# Tuning a minibinder against an archaeal NYN domain-containing protein

The starting design is a 94-residue minibinder whose sheet lies against a helical stretch of its target, an NYN domain-containing protein from Archaea.

Target sequence: MQWSWKKNKIEGENIPIKTSEEMFNEAMEKGKVVAKRNAERSKRIRELREQLNQIVTKSTFAGSQYDKESFAAQAQGLKRQIEALEATVD

Starting binder: SNSKIFVFLFVDDDDDDTFVFSIYLVVITDDGLYEYEFSFNYDEDDDIDDILDKIIEEIEEDIEDDELLEEIKEKVKELLEKAKDSDDDYYIYN

Structure prediction before any mutation:
Amino acid sequence: MQWSWKKNKIEGENIPIKTSEEMFNEAMEKGKVVAKRNAERSKRIRELREQLNQIVTKSTFAGSQYDKESFAAQAQGLKRQIEALEATVD
Amino acid sequence: SNSKIFVFLFVDDDDDDTFVFSIYLVVITDDGLYEYEFSFNYDEDDDIDDILDKIIEEIEEDIEDDELLEEIKEKVKELLEKAKDSDDDYYIYN
């Protein structure tokens, strides 16, 4: 199970003066943005993992050492992109 | 008593038999406004109580009021149970 979280606090003196309905509506809209970001992030990670699998396969069955090394470098780039996305909560 | 809680749970399809759960939680107290974003991949084998324990573990670092923590836990648990049993894309409290 992949798990990520982010937290933030706004000190009492900086809390905007708003009605309960305004605060609820703003929170709901922000929640929708968060959910969309999380879904897009998960989809992007899945796409990159598929690409990584394909490149690793090409590296394994490459006919020359030059091609093997080229595909391995591409795989490392994909691994770094996946790691960056997995570390991102925003 | 003078605290407000907004909890939003969003569910998106991920892969076969798995989902992306996103929780946006806002807790407003006299001390401040706390925002929490939780994201995790969920499947039918995952235990909701383990998820709740992880969420509360993070929140209790900031919020020391045990009555408020229990209220948050109850609201989040109710949304997670509804999402497990339903086809809806999102669930809301308050």

Nothing here is measured in a lab: structures and outcomes alike are computed.

Binder F6, F8 and F10 on strand 1, with S22 and Y24 on strand 2, cover the target's helical face from M23 to N38. Binder strand 3 pairs, backbone to backbone, with the target's N-terminal strand, and binder helix 1 helps cover target W3, W5 and K7.

Each round mutates the parent sequence, the best design so far. Residues belong to the binder unless labelled as the target's.

## Round 1: F10Y

F10Y is predicted to be highly detrimental to binding. On strand 1, F10 rests against target G31, K32 and A35, whereas the variant cannot be placed reliably. A ring lying so close to the helix may leave no room for a hydroxyl.

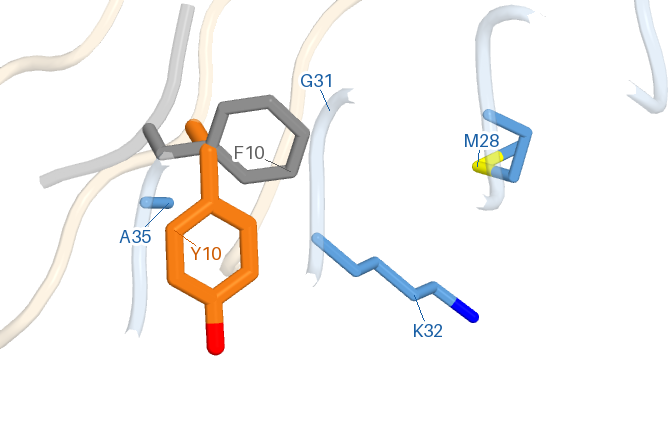
F10Y beside target M28, G31, K32 and A35, with the old side chain gray, the new one orange and target residues blue. Dashes in these pictures mark polar contacts in a single prediction; the text goes by what most predictions agree on, which may be fewer bonds.

## Round 2: S22T

Per the model, S22T boosts affinity. Threonine keeps this strand 2 position's contact with target A35 and hydrogen bond to target N38, and also reaches target V34. Its extra methyl probably improves the packing, and its branched shape suits a strand. This variant becomes the parent sequence.

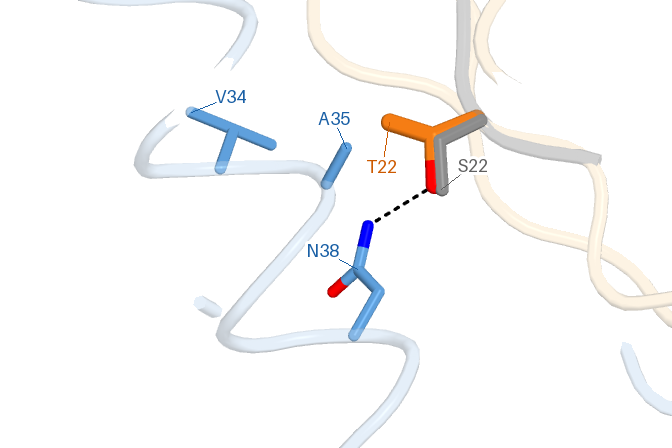
S22T with target V34, A35 and N38.

## Round 3: F8L

One would expect the F8L variant to bind far more weakly than the parent sequence. F8, on strand 1, spans target F24, A27 and M28; with leucine, no dependable complex emerges. Hydrophobicity alone seems insufficient where the broad ring fits.

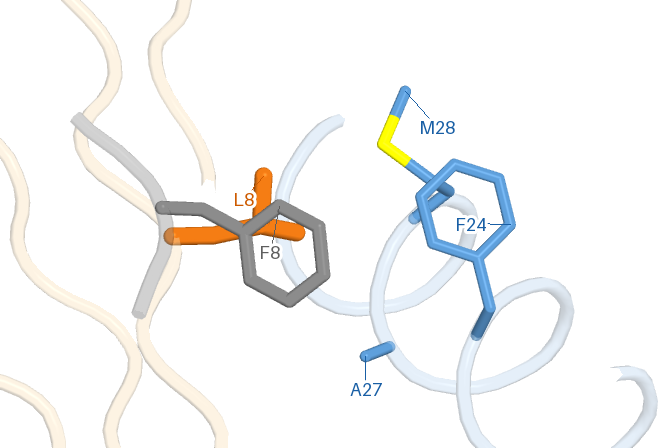
F8L facing target F24, A27 and M28.

## Round 4: K4N, F8I, Y34F, Y93F

With K4N, F8I, Y34F and Y93F, the predicted grip loosens sharply. In the parent sequence, K4 and Y34 hydrogen-bond to target S20 and K9 respectively, while F8 and Y93 share target F24. The variant's placement is uncertain. Round 3 makes losing the F8 ring a plausible cause, although the other mutations may contribute.

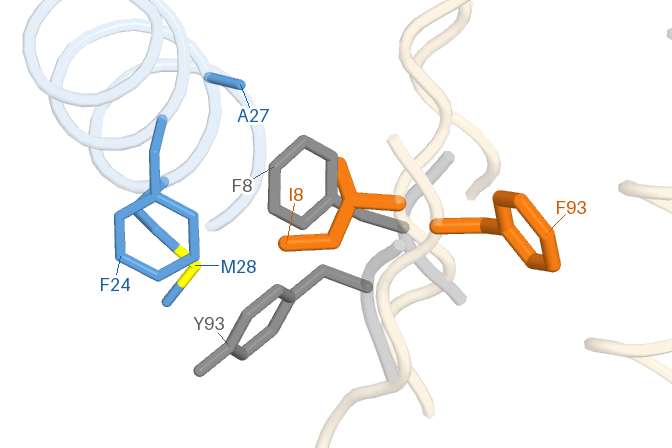
F8I and Y93F near target F24, A27 and M28.

## Round 5: E37Q

Upon E37Q, the complex is predicted to form about as readily. Glutamine preserves strand 3's backbone pairing with target K6 and packing against target K6 and V34, but loses the salt bridge to target R37. That charge pair therefore looks dispensable. The parent sequence keeps E37.

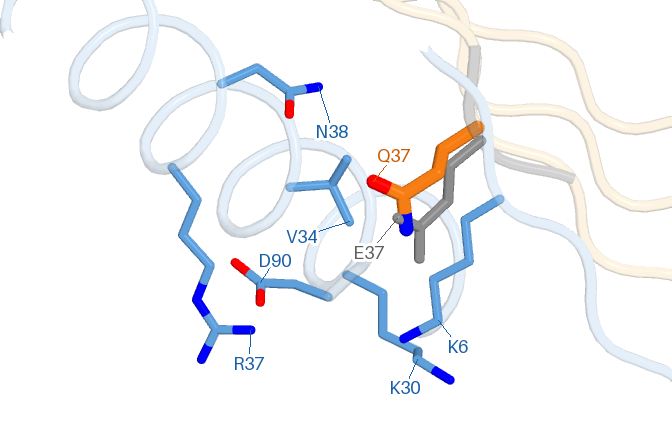
E37Q among target K6, V34, R37 and N38.

## Round 6: L33F

L33F is computed to be detrimental to binding. L33, on strand 3, pairs with the backbone of target I10 and nestles against target I10 and I15. Phenylalanine touches target I10 and P16 but loses the backbone hydrogen bond, suggesting that its bulk pries this end of the strands apart.

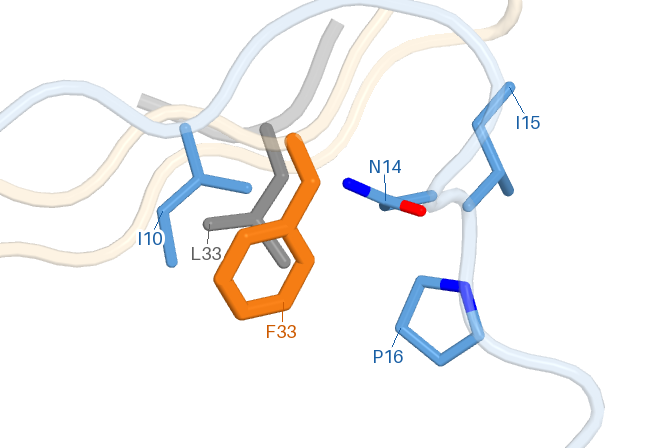
L33F with target I10, N14, I15 and P16.

## Round 7: D12T, E37F

According to the model, D12T with E37F lowers affinity. Position 12 still touches target A39. F37 keeps its backbone pairing but turns from target K6 and R37 toward target K30 and G31, while Y24 loses target G31 and T22 loses target V34. The new ring may crowd its neighbours, though neither mutation is tested alone.

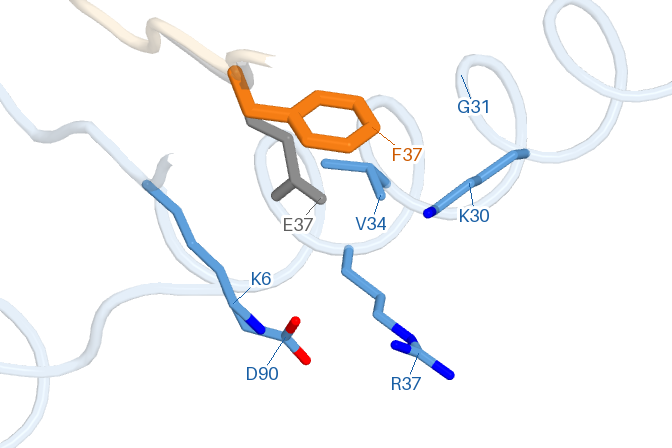
E37F amid target K6, K30, G31, V34 and R37.

## Round 8: Y24R

The Y24R variant is expected to bind much more weakly. Y24 lies over target A27, K30 and G31, and the arginine variant finds no convincing fit. A flexible, positive side chain probably covers this shallow patch poorly and may be repelled by target K30.

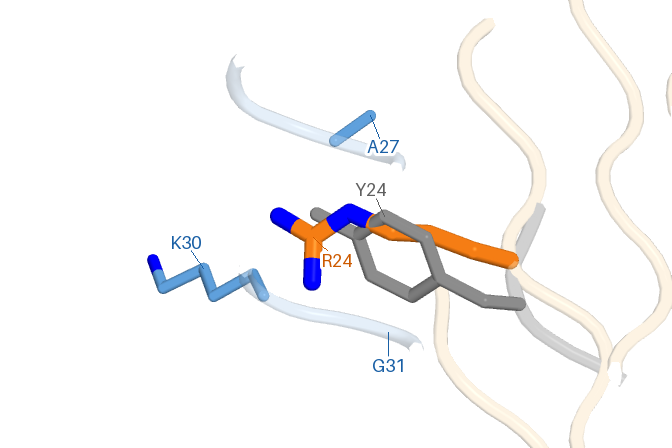
Y24R opposite target A27, K30 and G31.

## Round 9: E37I, F38I

With E37I and F38I, the modelled grip slackens greatly. I37 gives up the salt bridge to target R37, while I38 still touches target W3 and W5. Strand 1 also loses contacts with target S20, F24 and A39. Since round 5 tolerates losing that bridge, the missing ring or the branched shapes are likelier causes.

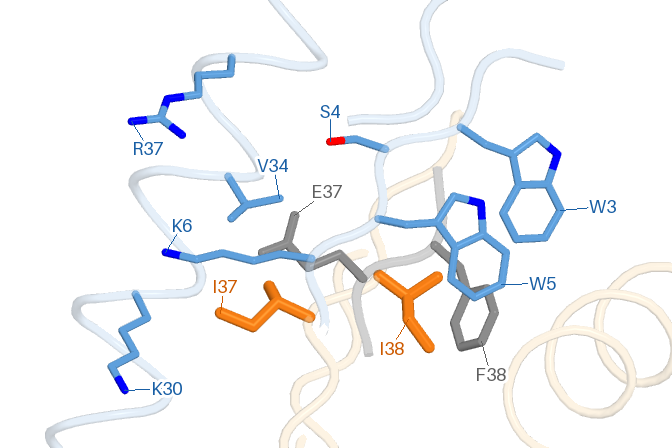
E37I and F38I with target W3, W5, K6, V34 and R37.

## Round 10: S39A, E58R

Upon S39A and E58R, the complex is predicted to form more readily. On strand 3, A39 retains backbone pairing with target S4 and rests against target N38 without serine's hydrogen bond. On helix 1, R58 likewise stays against target W5 without glutamate's hydrogen bond. These contacts do not explain the gain. Both mutations enter the parent sequence.

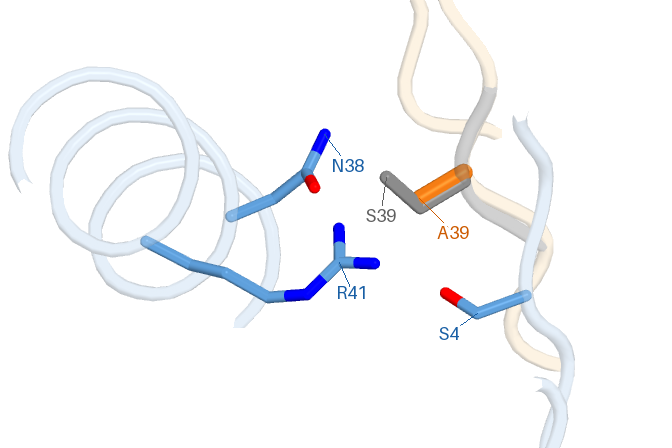
S39A beside target S4, N38 and R41.

## Round 11: F6A, G32H, Y34F, E37D

Together, F6A, G32H, Y34F and E37D are predicted to harm binding. A6 loses the ring's hold on target M23 and F24. H32 gains a hydrogen bond to target E11, F34 stays against target K9, and D37 trades packing against target K6 for a hydrogen bond to target N38. The new polar contacts may not repay the lost hydrophobic burial.

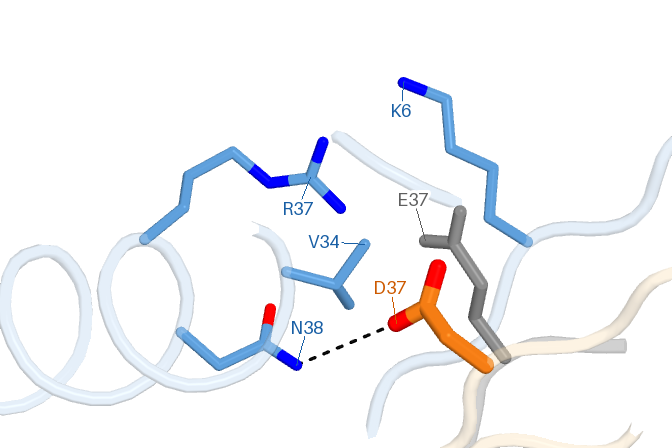
E37D with target K6, V34, R37 and N38.

## Round 12: K4L, F8N, E35R, R58M

Per the model, combining K4L, F8N, E35R and R58M lowers affinity drastically. No trustworthy arrangement emerges, so only the old contacts offer clues. F8N puts a polar group at a hydrophobic patch, and E35R reverses the charge that pairs with target K30. K4L and R58M also alter residues touching target S20 and W5, respectively, so the blame cannot be divided.

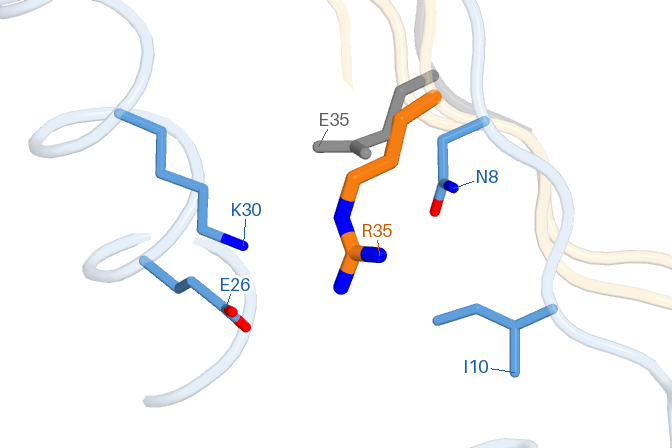
E35R near target N8, I10, E26 and K30.

## Round 13: T18V, F19K, N41E, I92V

One would expect the variant carrying T18V, F19K, N41E and I92V to bind more tightly. On strand 3, E41 exchanges backbone pairing with target Q2 for hydrogen bonds to target M1 and S42 and a salt bridge to target R46. Loop residues V18 and D15 also engage that arginine as D14 lets go. K19 and V92 make no lasting target contact. The rearrangement around target R46 may explain the gain, and all four mutations join the parent sequence.

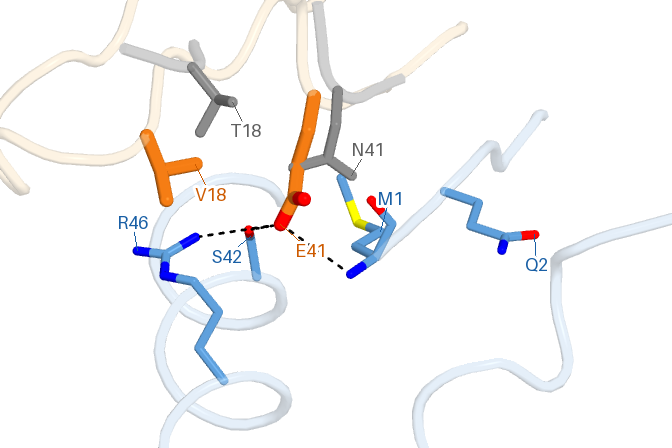
N41E and T18V with target M1, Q2, S42 and R46.

## Round 14: F38Y, F40Y

With F38Y and F40Y, the computed grip loosens markedly. On strand 3, F38 lies against target W3 and W5, whereas Y38 only grazes target S4 and W5. Position 40 keeps target W3. Hydroxyls are probably costly to bury in this aromatic cluster.

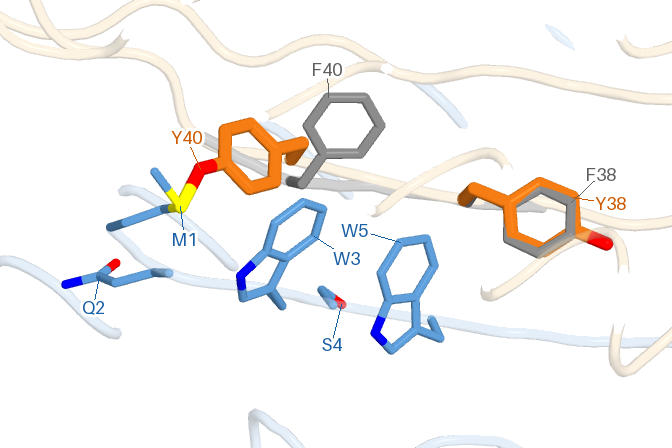
F38Y and F40Y along target M1 through W5.

## Round 15: Y24N, Y34W

Upon Y24N and Y34W, the complex is expected to form far less readily. N24 merely brushes target G31 and V34, abandoning tyrosine's packing, while W34 spreads from target K9 to target K7 and N8 as well. Given round 8, losing the ring at position 24 is the likelier cause.

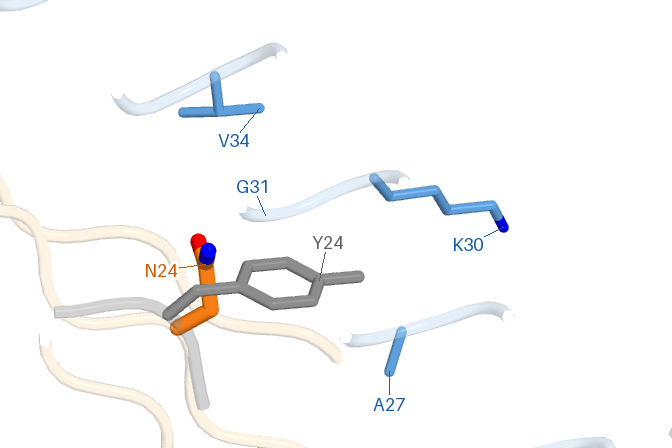
Y24N facing target A27, K30, G31 and V34.

## Round 16: D14L

D14L is predicted to be detrimental to binding. Loop residue D14 has no persistent target contact in the parent sequence, while leucine reaches target S42, K43 and R46. However, V18 loses target R46 and E41 shifts a hydrogen bond from target M1 to target Q2. The added packing may displace more useful contacts.

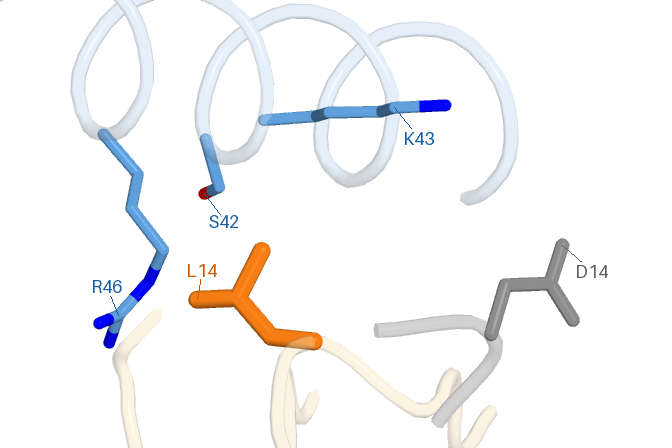
D14L near target S42, K43 and R46, with the old binder laid onto the new pose.

## Round 17: Y24W, Y91F

In the model, Y24W with Y91F leaves affinity about unchanged. W24 covers target K30, G31 and V34 and hydrogen-bonds to the backbone of target A27. On strand 4, F91 loses tyrosine's contacts with target F24 and M28. Both mutations may be neutral, or their effects may cancel. Neither is kept.

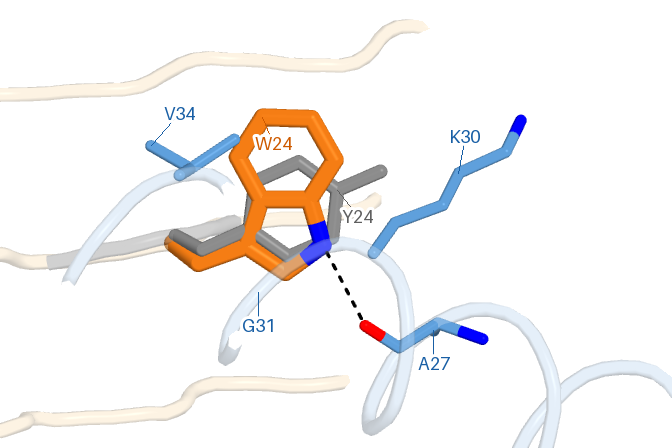
Y24W against target A27, K30, G31 and V34.

## The resulting design

The best design comes from round 13 and carries T18V, F19K, S22T, S39A, N41E, E58R and I92V. It is predicted to bind far better than the start, with a confidently modelled interface.

Final binder: SNSKIFVFLFVDDDDDDVKVFTIYLVVITDDGLYEYEFAFEYDEDDDIDDILDKIIERIEEDIEDDELLEEIKEKVKELLEKAKDSDDDYYVYN

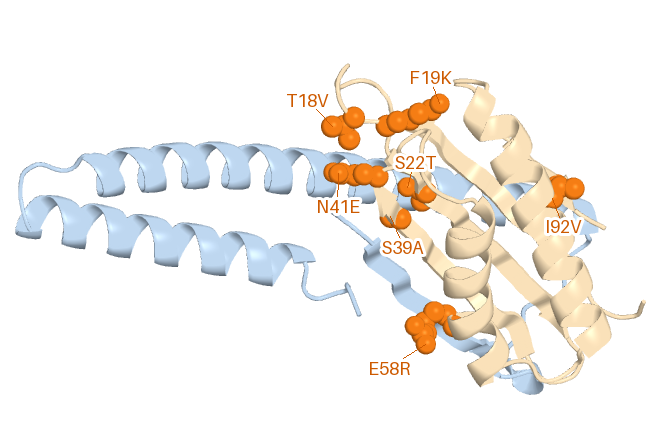
The final complex, with the target pale blue, the binder pale orange and side chains that differ from the start as orange spheres.

## What this target wants from a binder

The predictions favor an aromatic surface against the target's helical face: phenylalanine at binder positions 8 and 10, probably also at 6, and tyrosine or perhaps tryptophan at 24. Beside these, threonine suits position 22 better than serine.

Along the target's N-terminal strand, they favor backbone pairing, with leucine at binder position 33 and, judging from combined mutations, phenylalanines at 38 and 40. Position 37 accepts glutamate or glutamine. A39 with R58, and V18 with E41 around target R46, belong to favorable combinations, though their individual contributions are unknown.

The predictions disfavor shrinking the central rings, replacing them with polar or charged side chains, or adding hydroxyls to the packed phenylalanines. They also disfavor extra bulk at positions 14 and 33, where new contacts come at the expense of existing ones.